The starting design is a nanobody that rests its second and third complementarity-determining loops, CDR2 and CDR3, against a DUF3037 domain-containing protein from Actinomycetota. Every structure and binding outcome here is a computed prediction, with no assay behind it.

The target, possibly one domain of a longer protein: MRDVYEYAVIRVVPRVERGELINAGVVLYCQPRDYLCARVELDETRLHALDAHADVDGVRHALGAYELSCTTDAGPLGGEPLGSRFRWLTAPRSTIVQTGPVHAGLTADPGAELERLVARLVRSL

The starting nanobody: DVQLVESGGGLVQPGGSLRLSCAASGFTFSRYNMGWFRQAPGKEREFIGGIFAGTGYTYYAVSVKGRFTISRDNSKNTLYLQMNSLRPEDTAVYYCAAVHQDYSLRRGNFEYWGQGTLVTVSS

Computed backbone of the complex, before any changes:
Amino acid sequence: MRDVYEYAVIRVVPRVERGELINAGVVLYCQPRDYLCARVELDETRLHALDAHADVDGVRHALGAYELSCTTDAGPLGGEPLGSRFRWLTAPRSTIVQTGPVHAGLTADPGAELERLVARLVRSL
Amino acid sequence: DVQLVESGGGLVQPGGSLRLSCAASGFTFSRYNMGWFRQAPGKEREFIGGIFAGTGYTYYAVSVKGRFTISRDNSKNTLYLQMNSLRPEDTAVYYCAAVHQDYSLRRGNFEYWGQGTLVTVSS
């Protein structure tokens, strides 16, 4: 059984005014399966290629907030529906860490799909 | 043959400290988000904090934030919980748990659990 899911790439834009970016993760939401997860993989070499003075620790902290926002029952966002969290995470922003546009797809396994998207969109150098 | 084995529990006076360890085997530890739970007598199991595989970012429940510290050592396949300024209400069985990094730190996602270690905080 394949279900509809939505995803966005998590991007690092070290100098927002320049608009240059690297992909550093994926957040995926699958409502029929009650699934929300963010997978983060930061390539520091690519980050420094865009901005030699990038605050890598600050970027990792901001990326960690995406991972945390998918936590439920015990986190600071506990009680918020997963769809609301996904909309907050993917809202348009002009911040150093932000998502790209939301895309939709079909999957039988959102965890496997998340791994596939990370491999294709984040690691595909 | 996945195993998570907690150790380090015991009796401690209020204000004291304990360090719990969770030795992991049977899976690629570095690819798993790890969490600590506790269950006090007569209460439901509570998620008290976790650590993400991707960033190493840590999260803590309000009840333990500032007193407890979670860390991991991927070379030793070990998760740690440093508990400081312990209170009688911290008395519980403490469990470590694991979930693959492609799933969030949600209670229903944890696929591997330890047997627990008892921590008793009393005068």
């Amino acid at each position: 059984m394949r279900d509809v899911y939505e995803y966005a790439v998590i991007r690092v834009v070290p100098r927002v005014e320049r608009g240059e970016l690297i992909n550093a993760g994926v957040v995926l939401y699958c409502q029929p399966r009650d699934y929300l997860c963010a997978r983060v993989e930061l390539d520091e070499t690519r980050l420094h290629a865009l901005d030699a003075h990038a605050d890598v620790d600050g970027v990792r902290h901001a990326l960690g907030a995406y991972e945390l926002s998918c936590t439920t029952d015990a986190g600071p966002l506990g009680g918020e529906p997963l769809g609301s969290r996904f909309r907050w995470l993917t809202a348009p922003r002009s911040t150093i860490v932000q998502t790209g546009p939301v895309h939709a797809g079909l999957t039988a396994d959102p965890g496997a799909e998340l791994e596939r998207l990370v491999a294709r969109l984040v690691r595909s150098l | 043959d996945v195993q998570l084995v907690e150790s380090g529990g015991g009796l401690v006076q209020p204000g004291g400290s304990l360090r719990l360890s969770c030795a992991a085997s049977g899976f690629t530890f570095s690819r798993y988000n790890m969490g600590w739970f506790r269950q006090a007598p007569g209460k439901e199991r509570e998620f008290i904090g976790g650590i993400f595989a991707g960033t190493g970012y840590t999260y803590y429940a309000v009840s333990v934030k500032g007193r407890f510290t979670i860390s991991r050592d991927n070379s030793k396949n070990t998760l740690y919980l440093q508990m400081n300024s312990l209170r009688p209400e911290d008395t519980a069985v403490y469990y470590c748990a694991a979930v693959h990094q492609d799933y969030s730190l949600r209670r229903g996602n944890f696929e591997y659990w330890g047997q627990g270690t008892l921590v008793t905080v009393s005068s």

Residues are numbered sequentially along each chain, not by an antibody scheme. In CDR2, Phe52, Thr55, Tyr57 and Tyr59 lie along the target helix that carries Glu67 and Leu68. CDR3, from Gln101 to Arg106, reaches the target's strand around Tyr35 and Arg39, its loop at Thr71, and a second helix bearing Gly111 and Glu115. Each round changes the best design so far, the incumbent, and is judged against it.

The first round puts histidine in place of Phe52, glutamate in place of Gln101 and histidine in place of Arg106, and is predicted to destabilize the complex. In the incumbent, Phe52 lies against target Glu67 and Leu68, Gln101 touches target Arg39, and Arg106 forms a salt bridge with target Asp34. Histidine is shorter than arginine and mostly neutral, so that bridge probably suffers. The variant has no reliable pose, however, and the three effects cannot be separated.

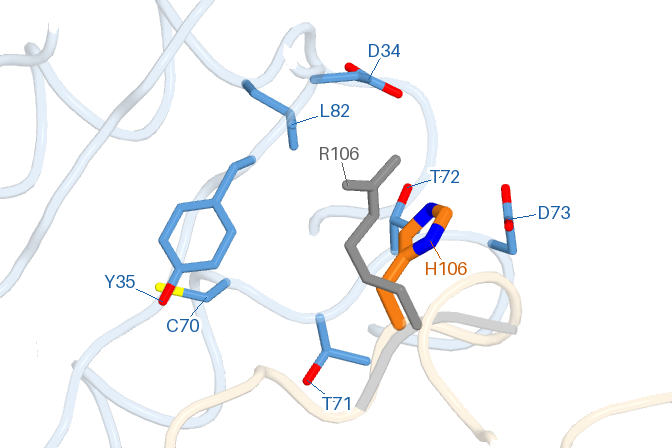
Histidine (orange) in place of Arg106 (gray), overlaid on the incumbent's pose, with target residues including Asp34, Thr71 and Leu82 in blue. The close-ups each come from a single predicted structure, whose polar contacts are dashed; the discussion ignores those that don't recur across predictions.

With leucine in place of Asp102, the nanobody's modelled hold on the target is looser. This CDR3 aspartate makes a backbone hydrogen bond to target Tyr35 and a salt bridge with target Arg39, while lying near the like charge of target Glu115. The variant cannot be placed with confidence, but a branched hydrocarbon plausibly suits such charged surroundings poorly.

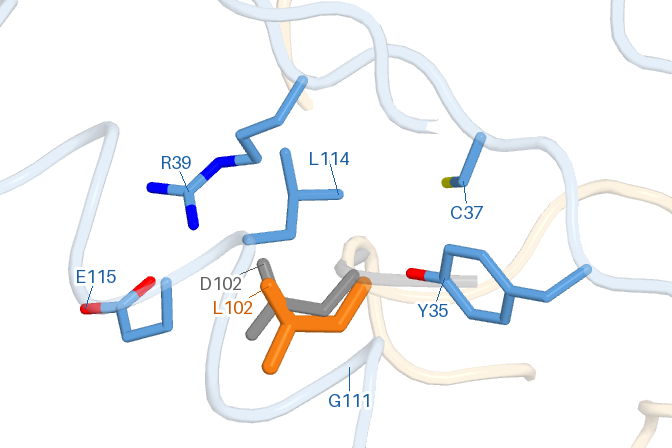
Leucine in place of Asp102, near target Tyr35, Arg39 and Glu115.

Glycine in place of Phe52 diminishes predicted affinity. It removes the ring that covers target Glu67 and Leu68 and makes the CDR2 backbone more flexible. Either effect could explain why no dependable pose emerges, and since the change comes alone, the loss belongs to position 52.

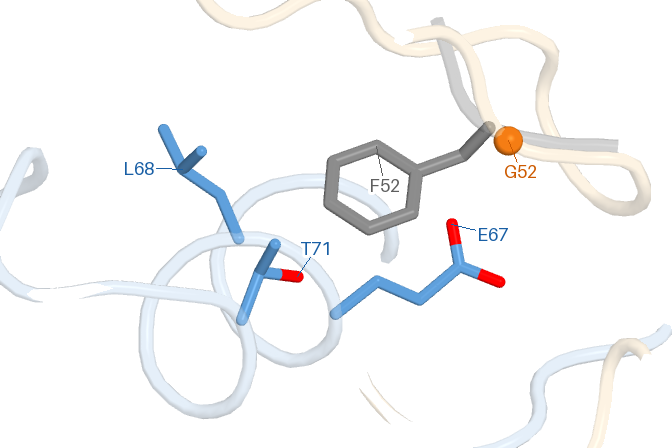
Glycine in place of Phe52, beside target Glu67, Leu68 and Thr71.

Isoleucine in place of Tyr59, with serine in place of both Tyr103 and Arg106, is expected to weaken binding. Tyr59 rests on target Leu68 and Ala74, Tyr103 on target Tyr35 and Gly111, and Arg106 on target Thr71, Thr72 and Leu82. All three replacements are smaller and probably give up buried surface, though their new positions are uncertain.

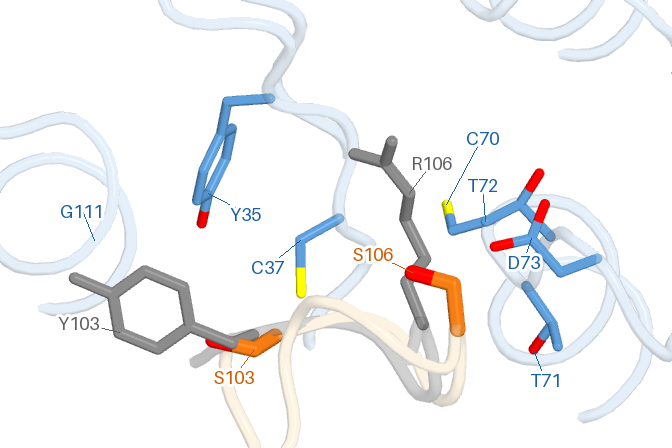
Serines in place of Tyr103 and Arg106, overlaid on the incumbent's pose near target Tyr35, Thr71 and Gly111.

Histidine in place of Tyr57, glutamine in place of Tyr59 and glutamate in place of Asp102 together make the computed complex less stable. Both tyrosines touch target Leu68, and their replacements offer it less nonpolar surface. Glutamate, meanwhile, keeps the negative charge that aspartate holds near target Glu115. With no trustworthy pose, these remain possible causes only.

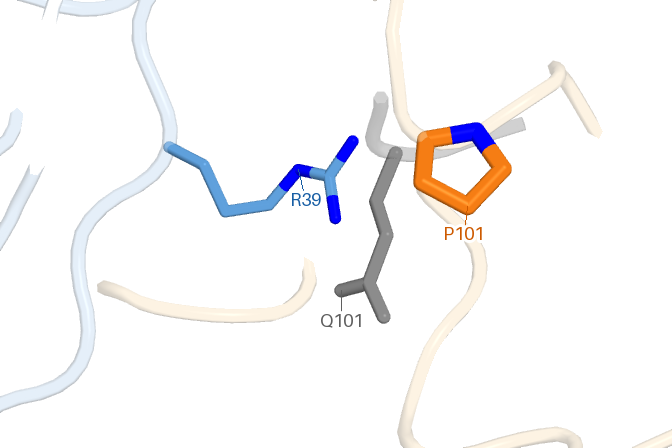
Proline in place of Gln101, beside target Arg39.

That three-change variant is the sixth round; the fifth, made on the same incumbent, is proline in place of Gln101, and its predicted hold is also looser. Glutamine lies against target Arg39, whereas proline has little reach and constrains the CDR3 backbone. Its pose is uncertain, so lost contact and altered loop shape cannot be told apart.

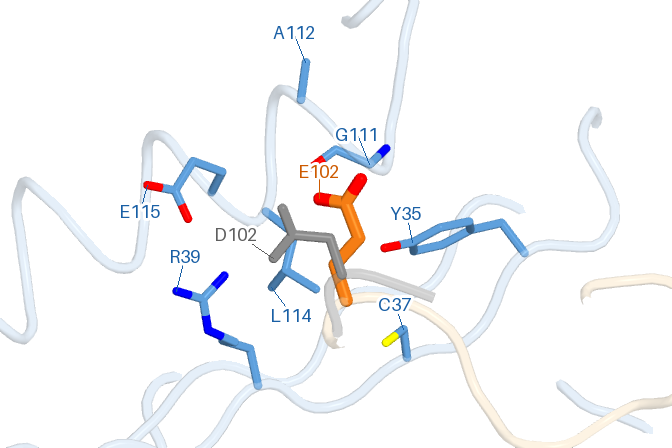
Glutamate in place of Asp102, overlaid on the incumbent's pose near target Tyr35, Arg39 and Glu115.

Leucine in place of Phe52, glutamate in place of Gln101 and alanine in place of Asp102 lower the expected affinity. Leucine gives up the flat aromatic face presented to target Glu67 and Leu68, and alanine cannot pair with target Arg39. No convincing arrangement of the complex emerges to show which change matters most.

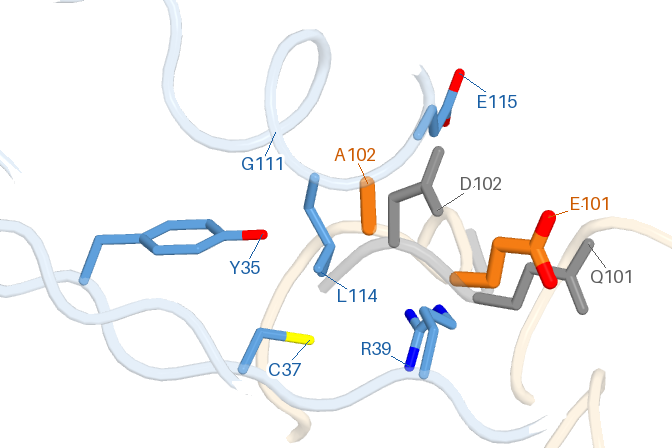
Alanine in place of Asp102 and glutamate in place of Gln101, near target Tyr35, Arg39 and Glu115.

Histidine in place of Tyr57, now on its own, weakens predicted binding. The tyrosine spans His61, Gly64 and Leu68 on one face of the target helix, where glycine's lack of a side chain lets a ring lie close. A smaller, more polar ring may cover this patch less well, although the variant's contacts are unresolved.

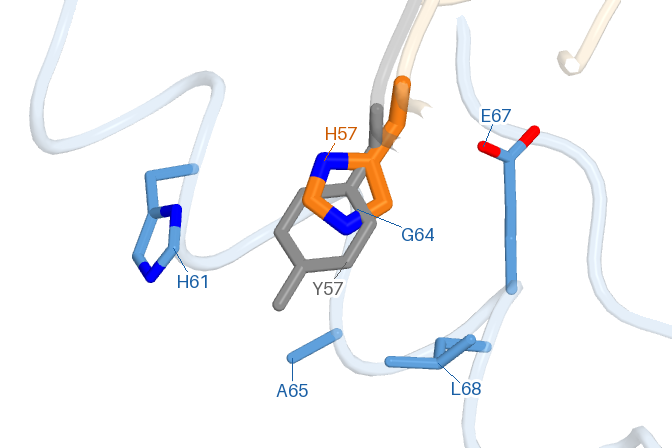
Histidine in place of Tyr57, beside target His61, Gly64 and Leu68.

Histidine in place of both Thr55 and Arg106, with threonine in place of Tyr103, destabilizes the modelled complex. Thr55 fits against target Val40 and Leu63 and hydrogen-bonds to target Glu67, in a space that a ring might crowd. The CDR3 changes also put at risk the bonds to target Asp109 and Asp34. The pose is too uncertain to decide among these explanations.

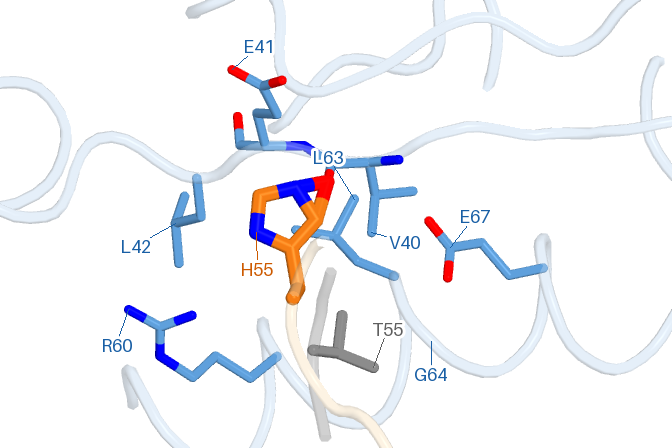
Histidine in place of Thr55, among target Val40, Leu63 and Glu67.

Glutamate in place of Gln101, taken alone, gives a looser computed hold. An acid beside target Arg39 looks attractive, and the contacts do not explain the result, since the variant finds no secure pose. One possibility is that it adds too much negative charge where binder Asp102 already lies near target Glu115.

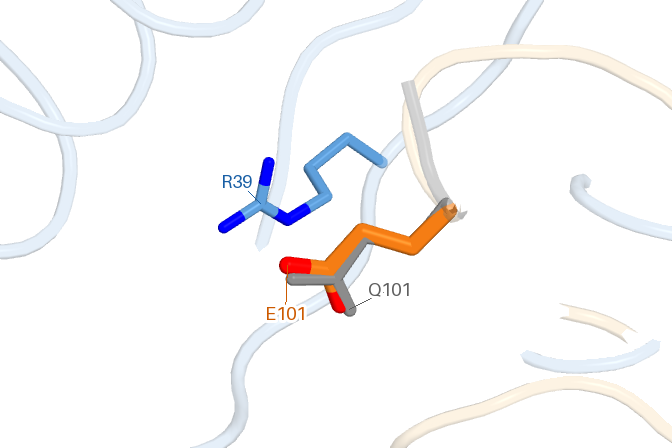
Glutamate in place of Gln101, overlaid on the incumbent's pose beside target Arg39.

With asparagine in place of Thr55, methionine in place of Tyr59 and valine in place of Ser104, predicted affinity falls. Ser104 hydrogen-bonds to the backbone of target Cys70, which a valine side chain cannot do. The other changes alter residues touching target Glu67 and Leu68. The variant is not reliably placed, and no single change can be blamed.

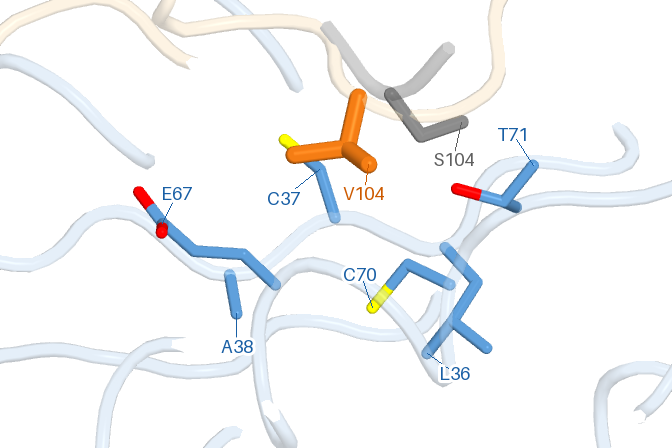
Valine in place of Ser104, overlaid on the incumbent's pose near target Leu36, Cys70 and Thr71.

Tryptophan in place of Gln101 is computed to weaken binding. It exchanges the flexible amide beside target Arg39 for a rigid double ring with no oxygen to accept a hydrogen bond. Shape or polarity could be responsible, and no credible pose settles the matter. The starting design remains the incumbent.

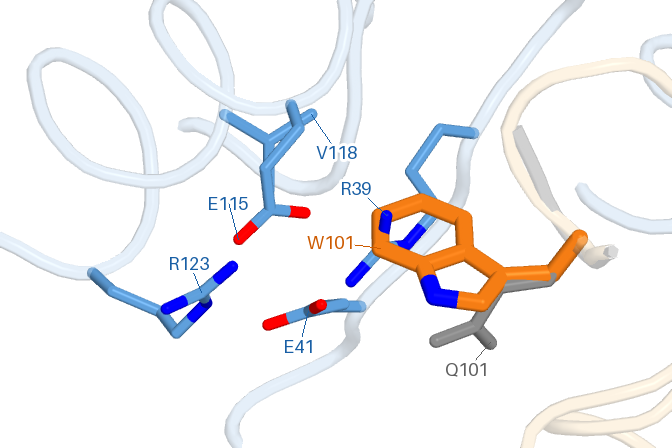
Tryptophan in place of Gln101, overlaid on the incumbent's pose near target Arg39, Glu115 and Arg123.

Serine in place of Asp102 stabilizes the predicted complex. Serine keeps the backbone hydrogen bond to target Tyr35 and the contacts with target Gly111 and Glu115, and binder His100 now touches that glutamate too. The salt bridge with target Arg39 disappears, but so does the close approach of two negative charges. Relief of that repulsion seems to outweigh the lost bridge, provided the replacement is small and polar, which leucine is not. Ser102 is carried forward.

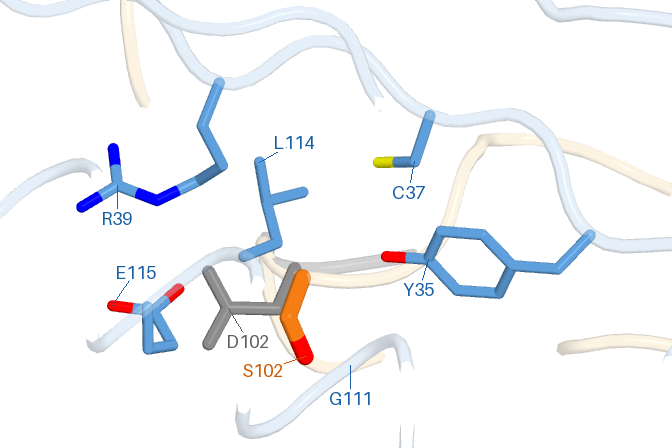
Serine in place of Asp102, among target Tyr35, Arg39, Gly111 and Glu115.

With lysine in place of Tyr59, histidine in place of Tyr103 and methionine in place of Arg106, the modelled hold is far looser than the new incumbent's. Tyr59 here touches target Leu68, Asp73 and Ala74, and Tyr103 touches target Tyr35 and Gly111. Both rings are replaced, and methionine cannot reproduce arginine's salt bridge with target Asp34. Any of these losses may contribute, as the variant's placement is unresolved.

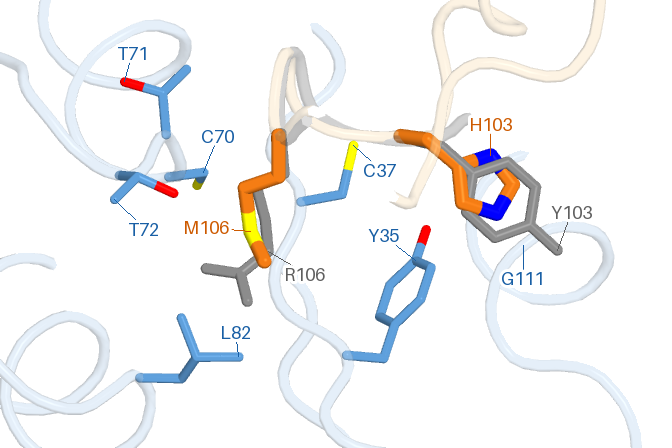
Methionine in place of Arg106 and histidine in place of Tyr103, overlaid on the incumbent's pose near target Tyr35, Thr71 and Leu82.

Tyrosine in place of Phe52, methionine in place of Tyr59 and phenylalanine in place of Leu105 sharply diminish expected affinity. Phe52 now lies against target Glu67, Leu68 and Thr71, where an added hydroxyl may not fit. Methionine removes a ring from the same patch, and phenylalanine adds bulk where Leu105 only grazes target Thr71. Without a reliable pose, the cause stays open.

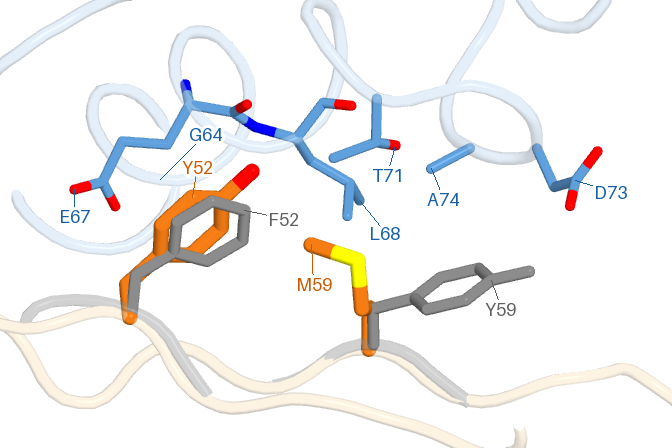
Tyrosine in place of Phe52 and methionine in place of Tyr59, overlaid on the incumbent's pose near target Glu67, Leu68 and Ala74.

Serine in place of Thr55, glutamine in place of Ser104 and valine in place of Leu105 greatly strengthen predicted binding. Ser55 gives up threonine's packing against target Val40 and the helix, but keeps a hydrogen bond to target Glu67 and adds one through its backbone. The backbone of binder Gly54 bonds to the same glutamate. The smaller side chain may let this CDR2 turn close around the carboxylate.

In CDR3, Ser104's hydrogen bonds to the backbone of target Leu36 and Cys70 give way to one from Gln104 to the backbone of target Asp34, and the longer side chain lies along target Tyr35 and Leu36. Val105 only brushes target Thr71 and Thr72. Binder Tyr103 loses its packing with target Tyr35, as does binder Arg106 with target Thr71 and Leu82. The gain belongs to the three changes jointly, and all pass into the incumbent.

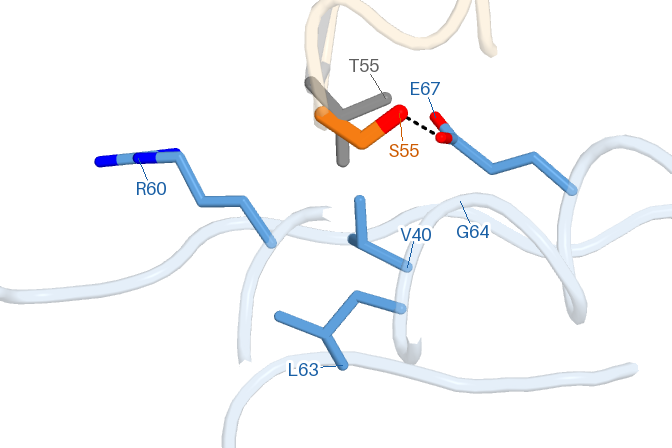
Serine in place of Thr55, near target Val40, Leu63 and Glu67.

Leucine in place of Phe52, arginine in place of Ser102 and alanine in place of Tyr103 strongly destabilize the computed complex. Leu52 still meets target Glu67 and Leu68 but no longer reaches target Thr71. Arg102 keeps the backbone bond to target Tyr35, yet loses serine's hydrogen bond to target Glu115 and forms no salt bridge in return. Position 103 makes only glancing contact before and after, though its ring may help shape the loop. New contacts from binder Gln104 to target Leu36, and from binder Arg106 to target Asp73 and Leu82, evidently do not compensate.

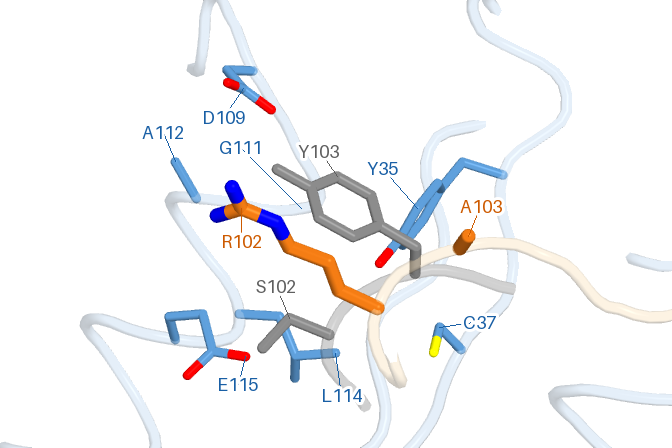
Arginine in place of Ser102 and alanine in place of Tyr103, near target Tyr35, Gly111 and Glu115.

With tyrosine in place of Gln101, the predicted hold is neither clearly firmer nor looser. Tyrosine, like glutamine in this incumbent, lies against target Arg39 and hydrogen-bonds to it, which may explain why it is tolerated. Elsewhere, binder Arg31 is no longer near the like charge of target Arg123, while binder Gly54 loses its bond to target Glu67, and these effects may offset each other. The incumbent keeps Gln101.

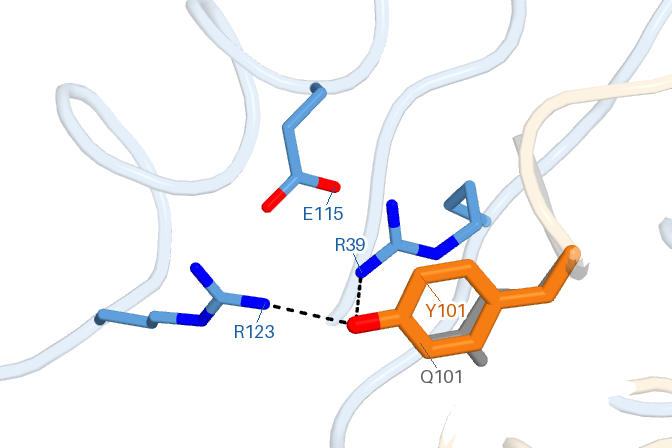
Tyrosine in place of Gln101, near target Arg39, Glu115 and Arg123.

The best design overall carries serine in place of both Thr55 and Asp102, glutamine in place of Ser104 and valine in place of Leu105. Its interface is modelled with confidence, and its predicted binding is far stronger than that of the starting design.

Its sequence: DVQLVESGGGLVQPGGSLRLSCAASGFTFSRYNMGWFRQAPGKEREFIGGIFAGSGYTYYAVSVKGRFTISRDNSKNTLYLQMNSLRPEDTAVYYCAAVHQSYQVRRGNFEYWGQGTLVTVSS

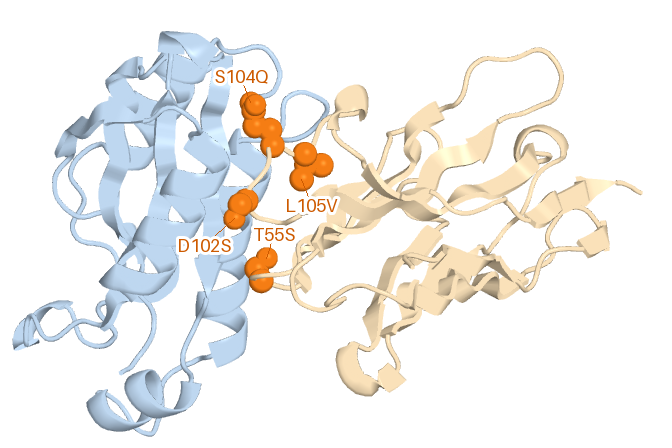
The whole final complex, with the target pale blue, the nanobody pale orange and the side chains that differ from the start as orange spheres.

The predictions favor a binder that covers the target helix with aromatic rings and meets its acids with neutral hydrogen-bond donors. In CDR2, Phe52, Tyr57 and Tyr59 gather around target Leu68. Single changes support keeping the first two, while Tyr59 is replaced only alongside other changes. Binder Gly54 and Ser55 supply hydrogen bonds to target Glu67.

In CDR3, the predictions favor a neutral side chain at 101 that can hydrogen-bond to target Arg39, either glutamine or tyrosine, and a small polar one at 102 beside target Glu115. Gln104 along the target strand is favored as part of a set with Ser55 and Val105. The changes to avoid are smaller replacements for the CDR2 rings, acids at 101 or 102, proline or tryptophan at 101, and leucine or perhaps other bulky residues at 102. On this surface of mixed charges, a salt bridge is not necessarily worth keeping when it also brings like charges together.